# Nanobody design against a Xanthomonadaceae HD domain-containing protein

The target is an HD domain-containing protein from Xanthomonadaceae, possibly a single domain of it, and the binder is a 112-residue nanobody (VHH).

Target sequence: MSLVLPAASAAVPSADDAALGVLAAALDQRDPGTGAHCDRVGQLAALVGTHCDLDRRALGDLALAARFHDVGKIGIPDDVLLASRALGAEDWDVMRTHVVRGERLFLATAREDAGRVARLIRHHHEAVDGSGYPDGLRGAQIPLECRVLSLVDAFDAMTSQRPYRAPMPVRDAMRRLGDAVGHQLDADVFAVFERLLPRVQALLA

Starting binder: EVQLVESGGGLVQAGGSLRLSCVASGITIGNRRQAWYRQPPGNERDWVATIWGSGTRYADSVKGRFTVSRDNAKNTLYLQMNSLEPEDTATYYCWDRDDLIWGQGTLVTVSS

The predicted pose of the binder on its target:
């Protein structure tokens, strides 16, 4: 009598994986192109995070945070998210809550890693000089995963194809990232990214 | 091409007020994250204030004295500086957080 089940058939997700799949699909419907952006950011984050000595668990947390850093936009009303003109003060207060909304959404998955990943989602708009949000964390108060994510997200936003905007040349993007060091971006993470640039370009070719 | 041009700097006596402007071109500022920084002589740039829509944050050293705002119709970011002190003497820069670009700066000198 065998107690061993047959080899799993292809790609039946667990309940935990299914929840993430639903969140990813919902976000992509709200903001088309988000999937490709998050895939590129995830690849860059894995490369840079490895060279910032993040351990295997932290790299896993970073990968999920990269996929879901903007998931809180699901909860932003259409008249705020999609109607950028004529936004009032209260509309912008609502928009910046996407990090807290994303934190709540990821916590609601009840995954083993939910707390760690939700924290990264919450803080992915912090700036190393304390000028960011929601908490105004400074320097090392910001999780290293967030400091990696912030840099690679900014790089992808400048260098990838966007509606109504040509991609910025890599040299120009690197200069702008360098100008943000010590203010928005972590200096050590930038040094790693700069050293890895040939591999970054090969990865995205 | 994105450009940010600051203006409105000058010499002002302690206790006085000044309003700085930062005119943007090549972008529409209404939904962007922008900030003011200042660089005192011989020092690094220090964060002053951030705005995204109507949401704002201020450095402790300027809270209650400075107000950041913007006029989307004029594509212009403002910094209203009241109760100026000699320690506020600096070159003031606007910063676009989304495109990571600095303006060229405008000098403010506060005399005692």
């Amino acid at each position: 009598m065998s107690l061993v089940l047959p080899a799993a058939s292809a790609a039946v997700p667990s309940a935990d994986d299914a929840a993430l799949g639903v969140l990813a699909a919902a976000l992509d419907q709200r903001d088309p192109g988000t999937g490709a952006h998050c895939d590129r950011v995830g690849q860059l984050a894995a490369l840079v995070g490895t060279h910032c000595d993040l351990d295997r668990r932290a790299l896993g947390d970073l990968a999920l945070a990269a996929r879901f850093h903007d998931v809180g936009k699901i909860g932003i009303p259409d008249d705020v998210l999609l109607a950028s003109r004529a936004l009032g003060a209260e509309d912008w207060d609502v928009m910046r809550t996407h990090v807290v909304r994303g934190e709540r959404l990821f916590l609601a998955t009840a995954r083993e890693d939910a707390g760690r990943v939700a924290r990264l989602i919450r803080h992915h708009h912090e700036a190393v000089d304390g000028s960011g949000y929601p908490d105004g964390l400074r320097g090392a108060q910001i999780p290293l995963e967030c400091r990696v994510l912030s840099l690679v997200d900014a790089f992808d936003a400048m260098t990838s194809q966007r509606p109504y905007r040509a991609p910025m040349p890599v040299r120009d993007a690197m200069r702008r990232l360098g100008d943000a060091v010590g203010h928005q971006l972590d200096a050590d993470v930038f040094a790693v990214f700069e050293r890895l640039l040939p591999r970054v370009q090969a990865l995205l070719a | 091409e994105v450009q940010l041009v600051e203006s409105g700097g000058g010499l002002v006596q302690a206790g006085g007020s000044l309003r700085l402007s930062c005119v943007a071109s090549g972008i529409t500022i209404g939904n962007r994250r922008q900030a003011w920084y200042r660089q005192p002589p011989g020092n690094e740039r220090d964060w002053v204030a951030t705005i995204w829509g109507s949401g704002t944050r201020y450095a402790d050293s300027v809270k209650g004295r400075f107000t950041v705002s913007r006029d989307n119709a004029k594509n212009t970011l403002y910094l209203q500086m009241n109760s100026l002190e000699p320690e506020d003497t600096a070159t003031y820069y606007c910063w676009d957080r989304d495109d990571l670009i600095w303006g060229q700066g405008t000098l403010v000198t506060v005399s005692s």

The site combines target loops, including H125–G136, R165 and H183–L185, with helical surface around D93, M158 and R176–A180. Numbering is sequential along each chain and follows no antibody scheme.

Nothing here has been assayed: all structures and effects on binding are model predictions. Each trial edits the best design so far, called the parent, and is compared with it.

## Trial 1: L100N

L100N, in CDR3, is predicted to weaken binding to the target. The parent's leucine rests against target M158, R176, L177 and A180, a largely nonpolar patch. The variant cannot be placed reliably, so its contacts are unknown, but a polar amide is probably a poor match for this surface. L100 stays.

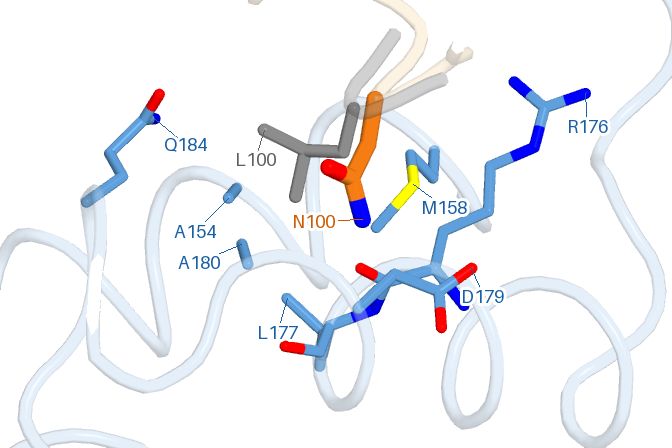
L100N near target M158, R176, L177 and A180, with the variant laid onto the parent's pose (old side chain gray, new one orange, target residues blue). Each close-up shows one of several predicted models, with close polar atoms joined by dashes; some don't hold up in repeat predictions, and the text doesn't count them.

## Trial 2: W95A

Introducing W95A into CDR3 decreases the binder's predicted affinity. The tryptophan lies against target A180, whereas the alanine variant yields no dependable model of the complex. Replacing the indole with a methyl group plausibly leaves a gap at the interface. The parent is unchanged.

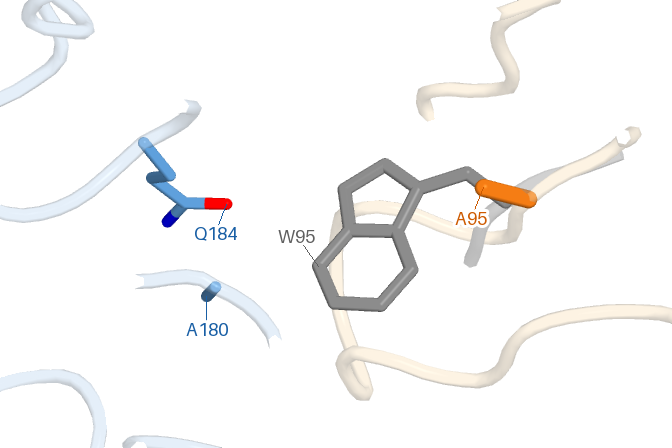
W95A with target A180 and Q184.

## Trial 3: W95V

With W95V at the same position, the binder is expected to bind less strongly. Again the binding mode is uncertain. Valine is hydrophobic but short and branched, which suggests that nonpolar character alone cannot replace the broad ring against target A180. W95 is retained.

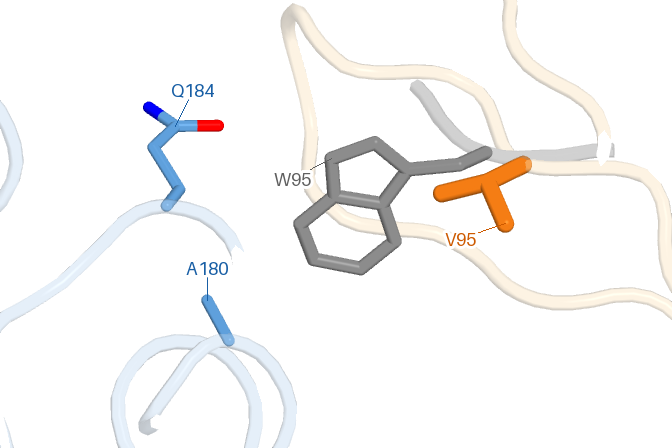
W95V beside target A180 and Q184.

## Trial 4: D99E

D99E, in CDR3, appears beneficial to predicted binding. The aspartate forms a salt bridge with target R165 and hydrogen-bonds through its backbone to target R176. Glutamate keeps these and adds a salt bridge to R176, probably because its extra methylene brings the carboxylate within reach of both arginines.

Elsewhere, binder R97 gains a backbone hydrogen bond to target Q184, while binder I101 and W102 lose their packing against target R176 and D179, respectively. This variant becomes the parent.

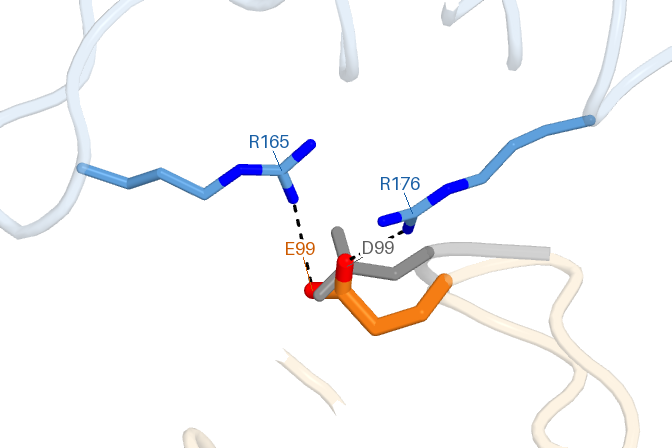
D99E with target R165 and R176.

## Trial 5: S54G

S54G, in CDR2, renders the binder more potent at binding in the model. The serine hydrogen-bonds to target D93 through its side chain and backbone, whereas glycine only grazes target W92, M95 and R96. These contacts do not explain the gain, though they show that a modelled hydrogen bond is not always worth keeping. G54 is carried forward.

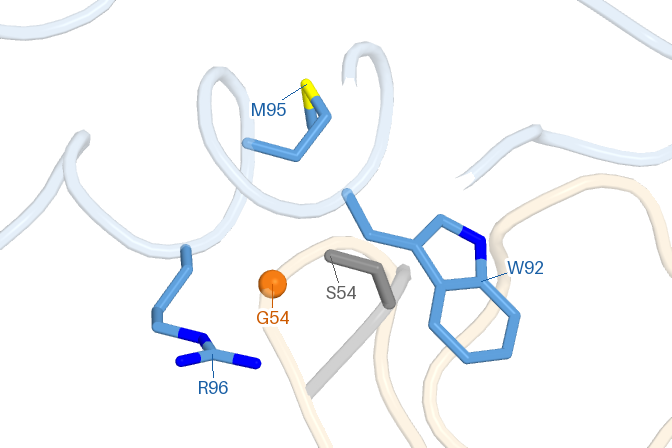
S54G near target W92, M95 and R96, with the old binder laid onto the new pose.

## Trial 6: R57K

Predicted binding deteriorates after R57K, in CDR2. The arginine hydrogen-bonds to the backbone of target G130 and G132, but lysine reaches only G132. A new hydrogen bond from binder R97 to target S131 does not make up the difference. Since the charge is preserved, arginine's advantage probably lies in its wide guanidinium group, which can span neighbouring backbone carbonyls. R57 stays.

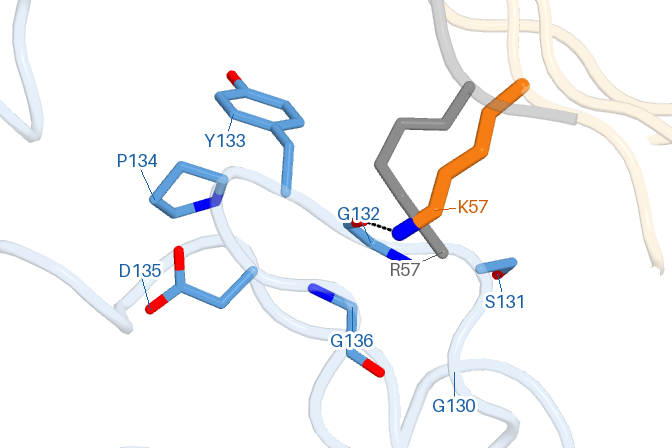
R57K beside the target loop G130–G136.

## Trial 7: R32E, W52Y and R97F

Together, R32E in CDR1, W52Y in CDR2 and R97F in CDR3 greatly strengthen predicted binding. Binder R32 has no consistent target contact, and glutamate just brushes target W92. Tyrosine at 52 lies against target Y133, as the tryptophan does.

At binder position 97, phenylalanine gives up arginine's hydrogen bond to the backbone of target H125. It keeps the packing and backbone hydrogen bond with target Q184 and adds packing against target S131. A flat, neutral ring may suit this space between loops, but no substitution can be credited individually. All three enter the parent.

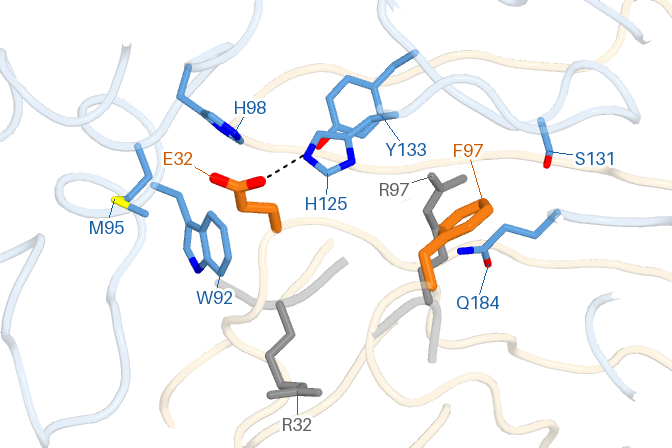
R97F and R32E with target W92, H125, S131, Y133 and Q184.

## Trial 8: R57K

Introducing R57K into the updated parent decreases its predicted affinity. This time lysine rests against target G132 and Y133, with none of arginine's hydrogen bonds to the G130 and G132 backbone. The same outcome in a different background supports the idea that this loop needs more than a positive charge. Arginine is kept.

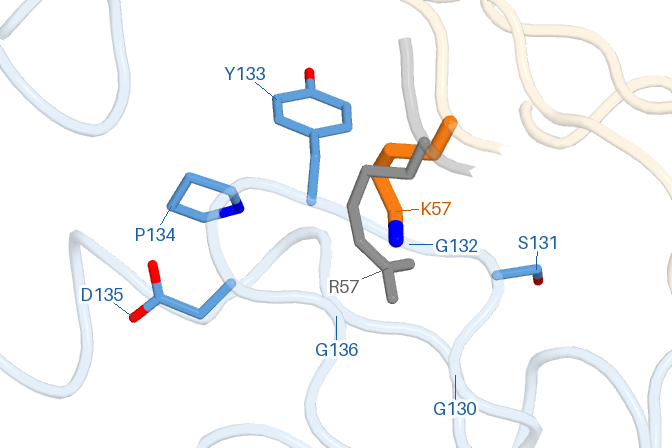
R57K with target G130, G132, Y133 and their loop neighbours.

## Trial 9: G30S

If the binder carries G30S in CDR1, it is expected to bind about as strongly. Glycine only skims target L87 and W92, and serine makes no lasting contact. The position seems too peripheral for a small hydroxyl side chain to matter. The parent keeps G30.

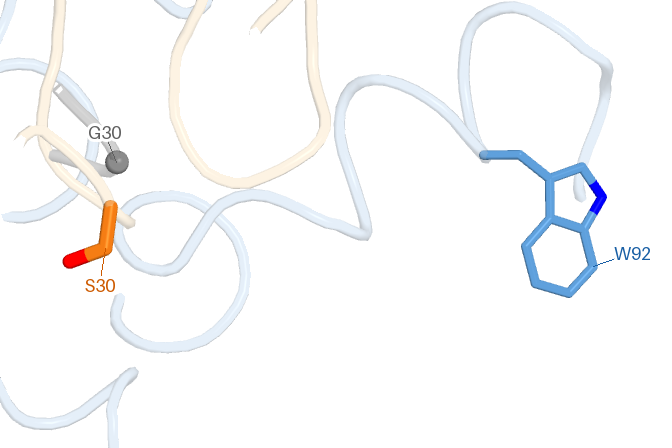
G30S near target W92.

## Trial 10: W95F

W95F, in CDR3, appears highly detrimental to predicted binding. In this parent, the tryptophan covers target A180 and hydrogen-bonds to target Q184. Phenylalanine, smaller and without a ring NH, merely leans on Q184.

Binder F97 also loses its backbone hydrogen bond to Q184, and binder L100 loses contact with target M158. Taken with the alanine and valine variants, this suggests that the indole's size and hydrogen-bond donor help seat the surrounding CDR3. W95 remains.

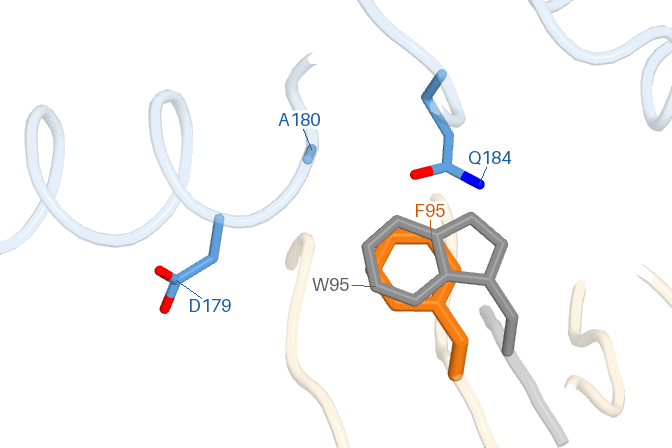
W95F with target D179, A180 and Q184.

## Trial 11: R57G

R57G, in CDR2, renders the binder much less potent in the model. Removing the side chain eliminates the hydrogen bonds to the backbone of target G130 and G132, and glycine finds no stable contact of its own. Binder I101 also comes away from target R176, so the loss of this anchor may be felt across the interface. The substitution is dropped.

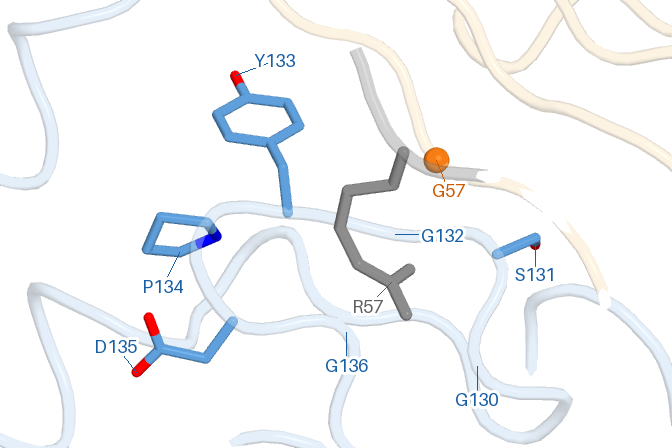
R57G beside the target loop G130–G136.

## Trial 12: G54W

Predicted binding remains comparable after G54W, in CDR2. Glycine makes only glancing contact with target W92, while tryptophan settles against target R96. There is evidently room for a large ring, but the added contact brings no clear benefit. With such different residues faring alike, the earlier gain from S54G is hard to attribute to glycine's small size or flexibility. G54 stays.

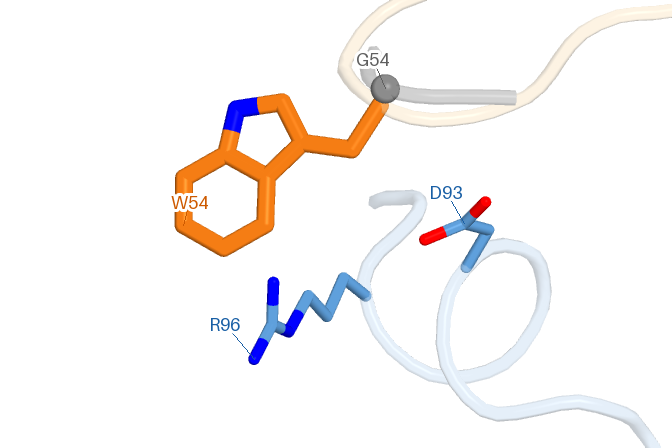
G54W with target D93 and R96.

## Trial 13: R33Q

R33Q, in CDR1, strengthens predicted binding. The arginine hydrogen-bonds to target H125 and lies against both H125 and target Y133. Glutamine keeps only the Y133 contact, so the contacts alone do not account for the improvement. One possibility is that a shorter, neutral side chain costs less to bury here than a charged one. Q33 joins the parent.

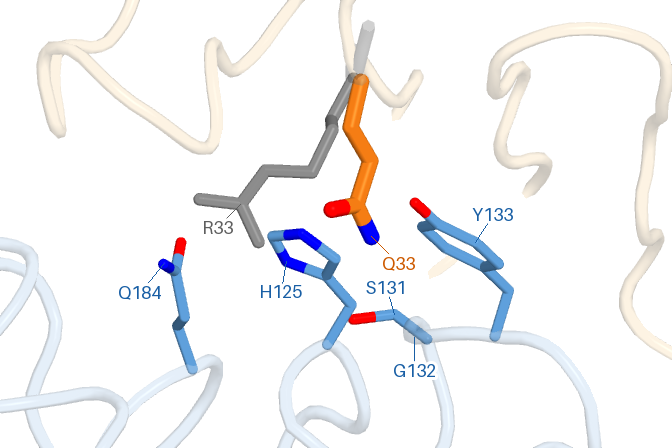
R33Q with target H125, S131, G132, Y133 and Q184.

## Trial 14: Y52F, F97L and I101L

Introducing Y52F in CDR2 with F97L and I101L in CDR3 sharply decreases predicted affinity. Without its hydroxyl, the binder's ring at 52 stays on target Y133 but trades target T97 for R96. Leucine at 97 retains the packing and backbone hydrogen bond with target Q184 but loses target S131. Leucine at 101 scarcely reaches target R176, against which isoleucine sits firmly.

Binder W95 also loses its packing against target H183. Small losses of fit may add up, although the responsibility cannot be divided among these conservative substitutions. None is kept.

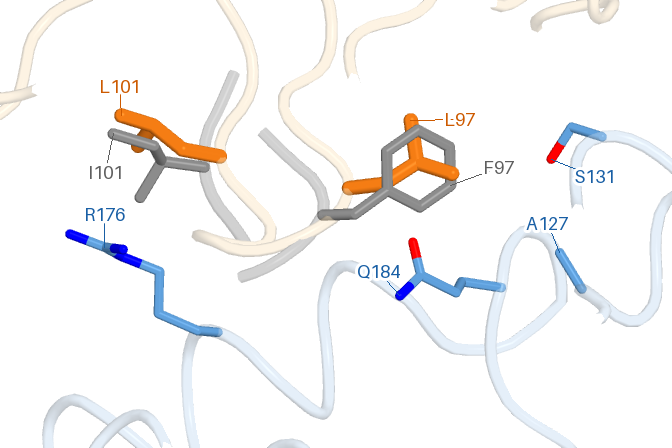
F97L and I101L with target A127, S131, R176 and Q184.

## Trial 15: G55Y, R57N and F97L

With G55Y and R57N in CDR2 and F97L in CDR3, the binder is expected to bind far less strongly. In the parent, G55 grazes target D93, R57 bonds to the target backbone at G130 and G132 and rests on Y133, and F97 lies against target S131 and Q184.

The variant has no trustworthy placement, so its contacts cannot be compared. Losing R57 is a plausible contributor, given the other results there, but this trial does not isolate it. The parent is unchanged.

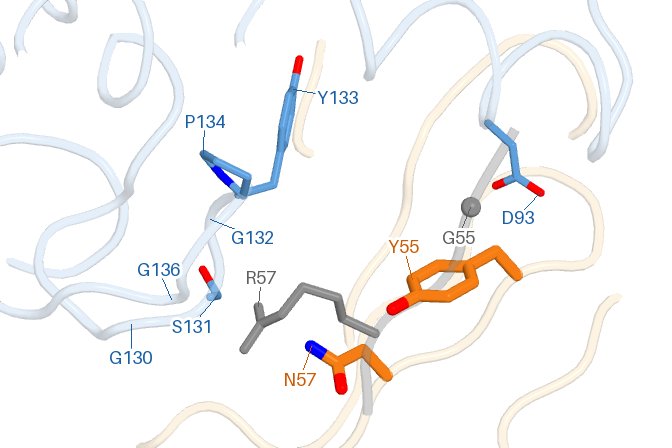
R57N and G55Y with target D93, G130, G132 and Y133.

## Trial 16: R57I

R57I, in CDR2, appears severely detrimental to predicted binding. Isoleucine only brushes target G132, losing arginine's hydrogen bonds to the G130 and G132 backbone and its packing against target Y133. Binder W95 also loses contact with target H183. Hydrophobic bulk seems to be no replacement for a long hydrogen-bond donor facing exposed backbone. R57 is retained.

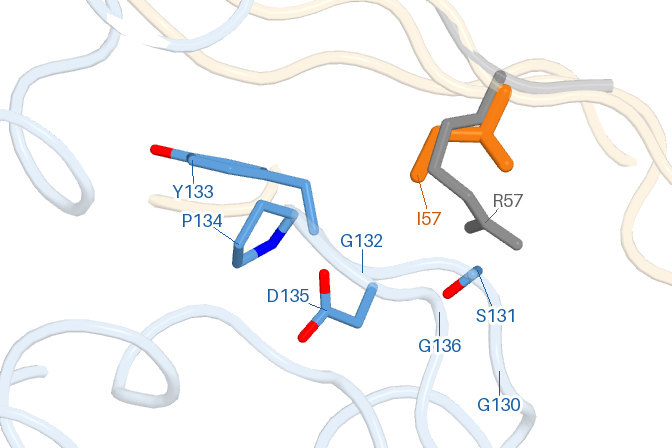
R57I beside the target loop G130–G136.

## Trial 17: L100Y

L100Y, in CDR3, renders the binder far less potent in the model. Leucine sits against target R176, L177 and A180. Tyrosine keeps these, also reaches target A154, M158, Q184 and L185, and hydrogen-bonds to Q184.

However, the binder shifts on the target: its Y52 exchanges target T97 for R96, and its W95 leaves target H183. The larger ring probably fits only by displacing the rest of the interface, so more local contact does not mean a better design. L100 stays.

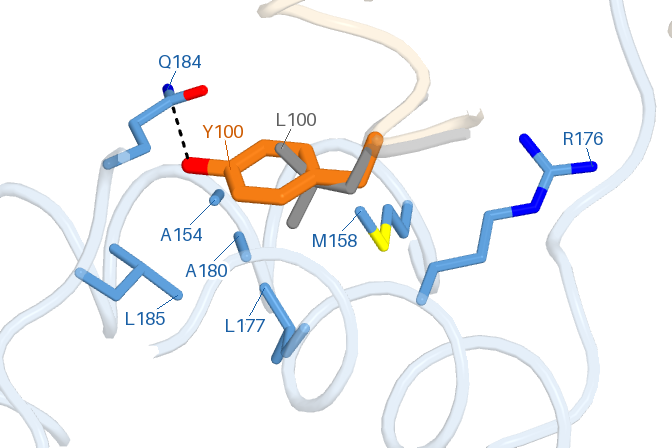
L100Y with target A154, M158, R176, L177, A180, Q184 and L185.

## Final design

The best design is the one from trial 13, carrying R32E, R33Q, W52Y, S54G, R97F and D99E. It is predicted to bind far better than the starting nanobody, and its interface is modelled with confidence.

Final binder: EVQLVESGGGLVQAGGSLRLSCVASGITIGNEQQAWYRQPPGNERDWVATIYGGGTRYADSVKGRFTVSRDNAKNTLYLQMNSLEPEDTATYYCWDFDELIWGQGTLVTVSS

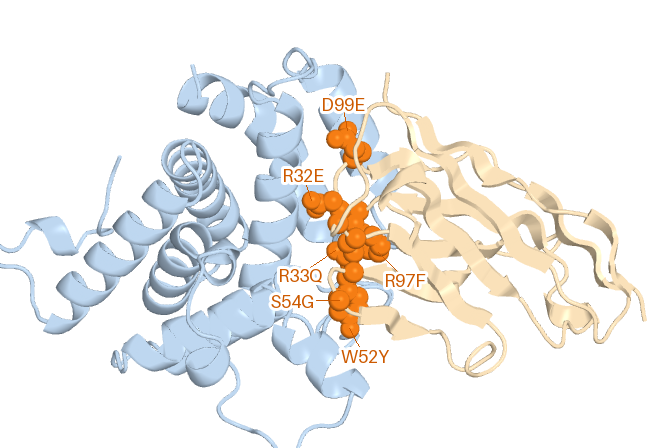
The final complex, with the target in pale blue, the binder in pale orange and side chains that differ from the start as orange spheres.

## What this target wants from a binder

Against the target's G130–Y133 loop, the predictions favor arginine at binder position 57 to bond with the backbone, and neutral glutamine over arginine at 33. Binder Y52 against target Y133 and F97 against target S131 and Q184 belong to the favored design, though neither is tested alone. Framework residues Y37, W47 and W102, along with T50 in CDR2, also contact the target but are never varied.

Around target R176–Q184, the predictions favor tryptophan at binder position 95 for its broad surface and ring NH, and leucine at 100 as a medium-sized nonpolar fit. Glutamate is preferred to aspartate at 99, where it reaches both target R165 and R176. Binder positions 30 and 54 look more permissive, although serine is disfavored at 54.

The changes to avoid, according to the models, are replacing binder R57, even with lysine, shrinking W95, and making L100 polar or bulky. Added contacts appear to help only when the rest of the interface stays seated.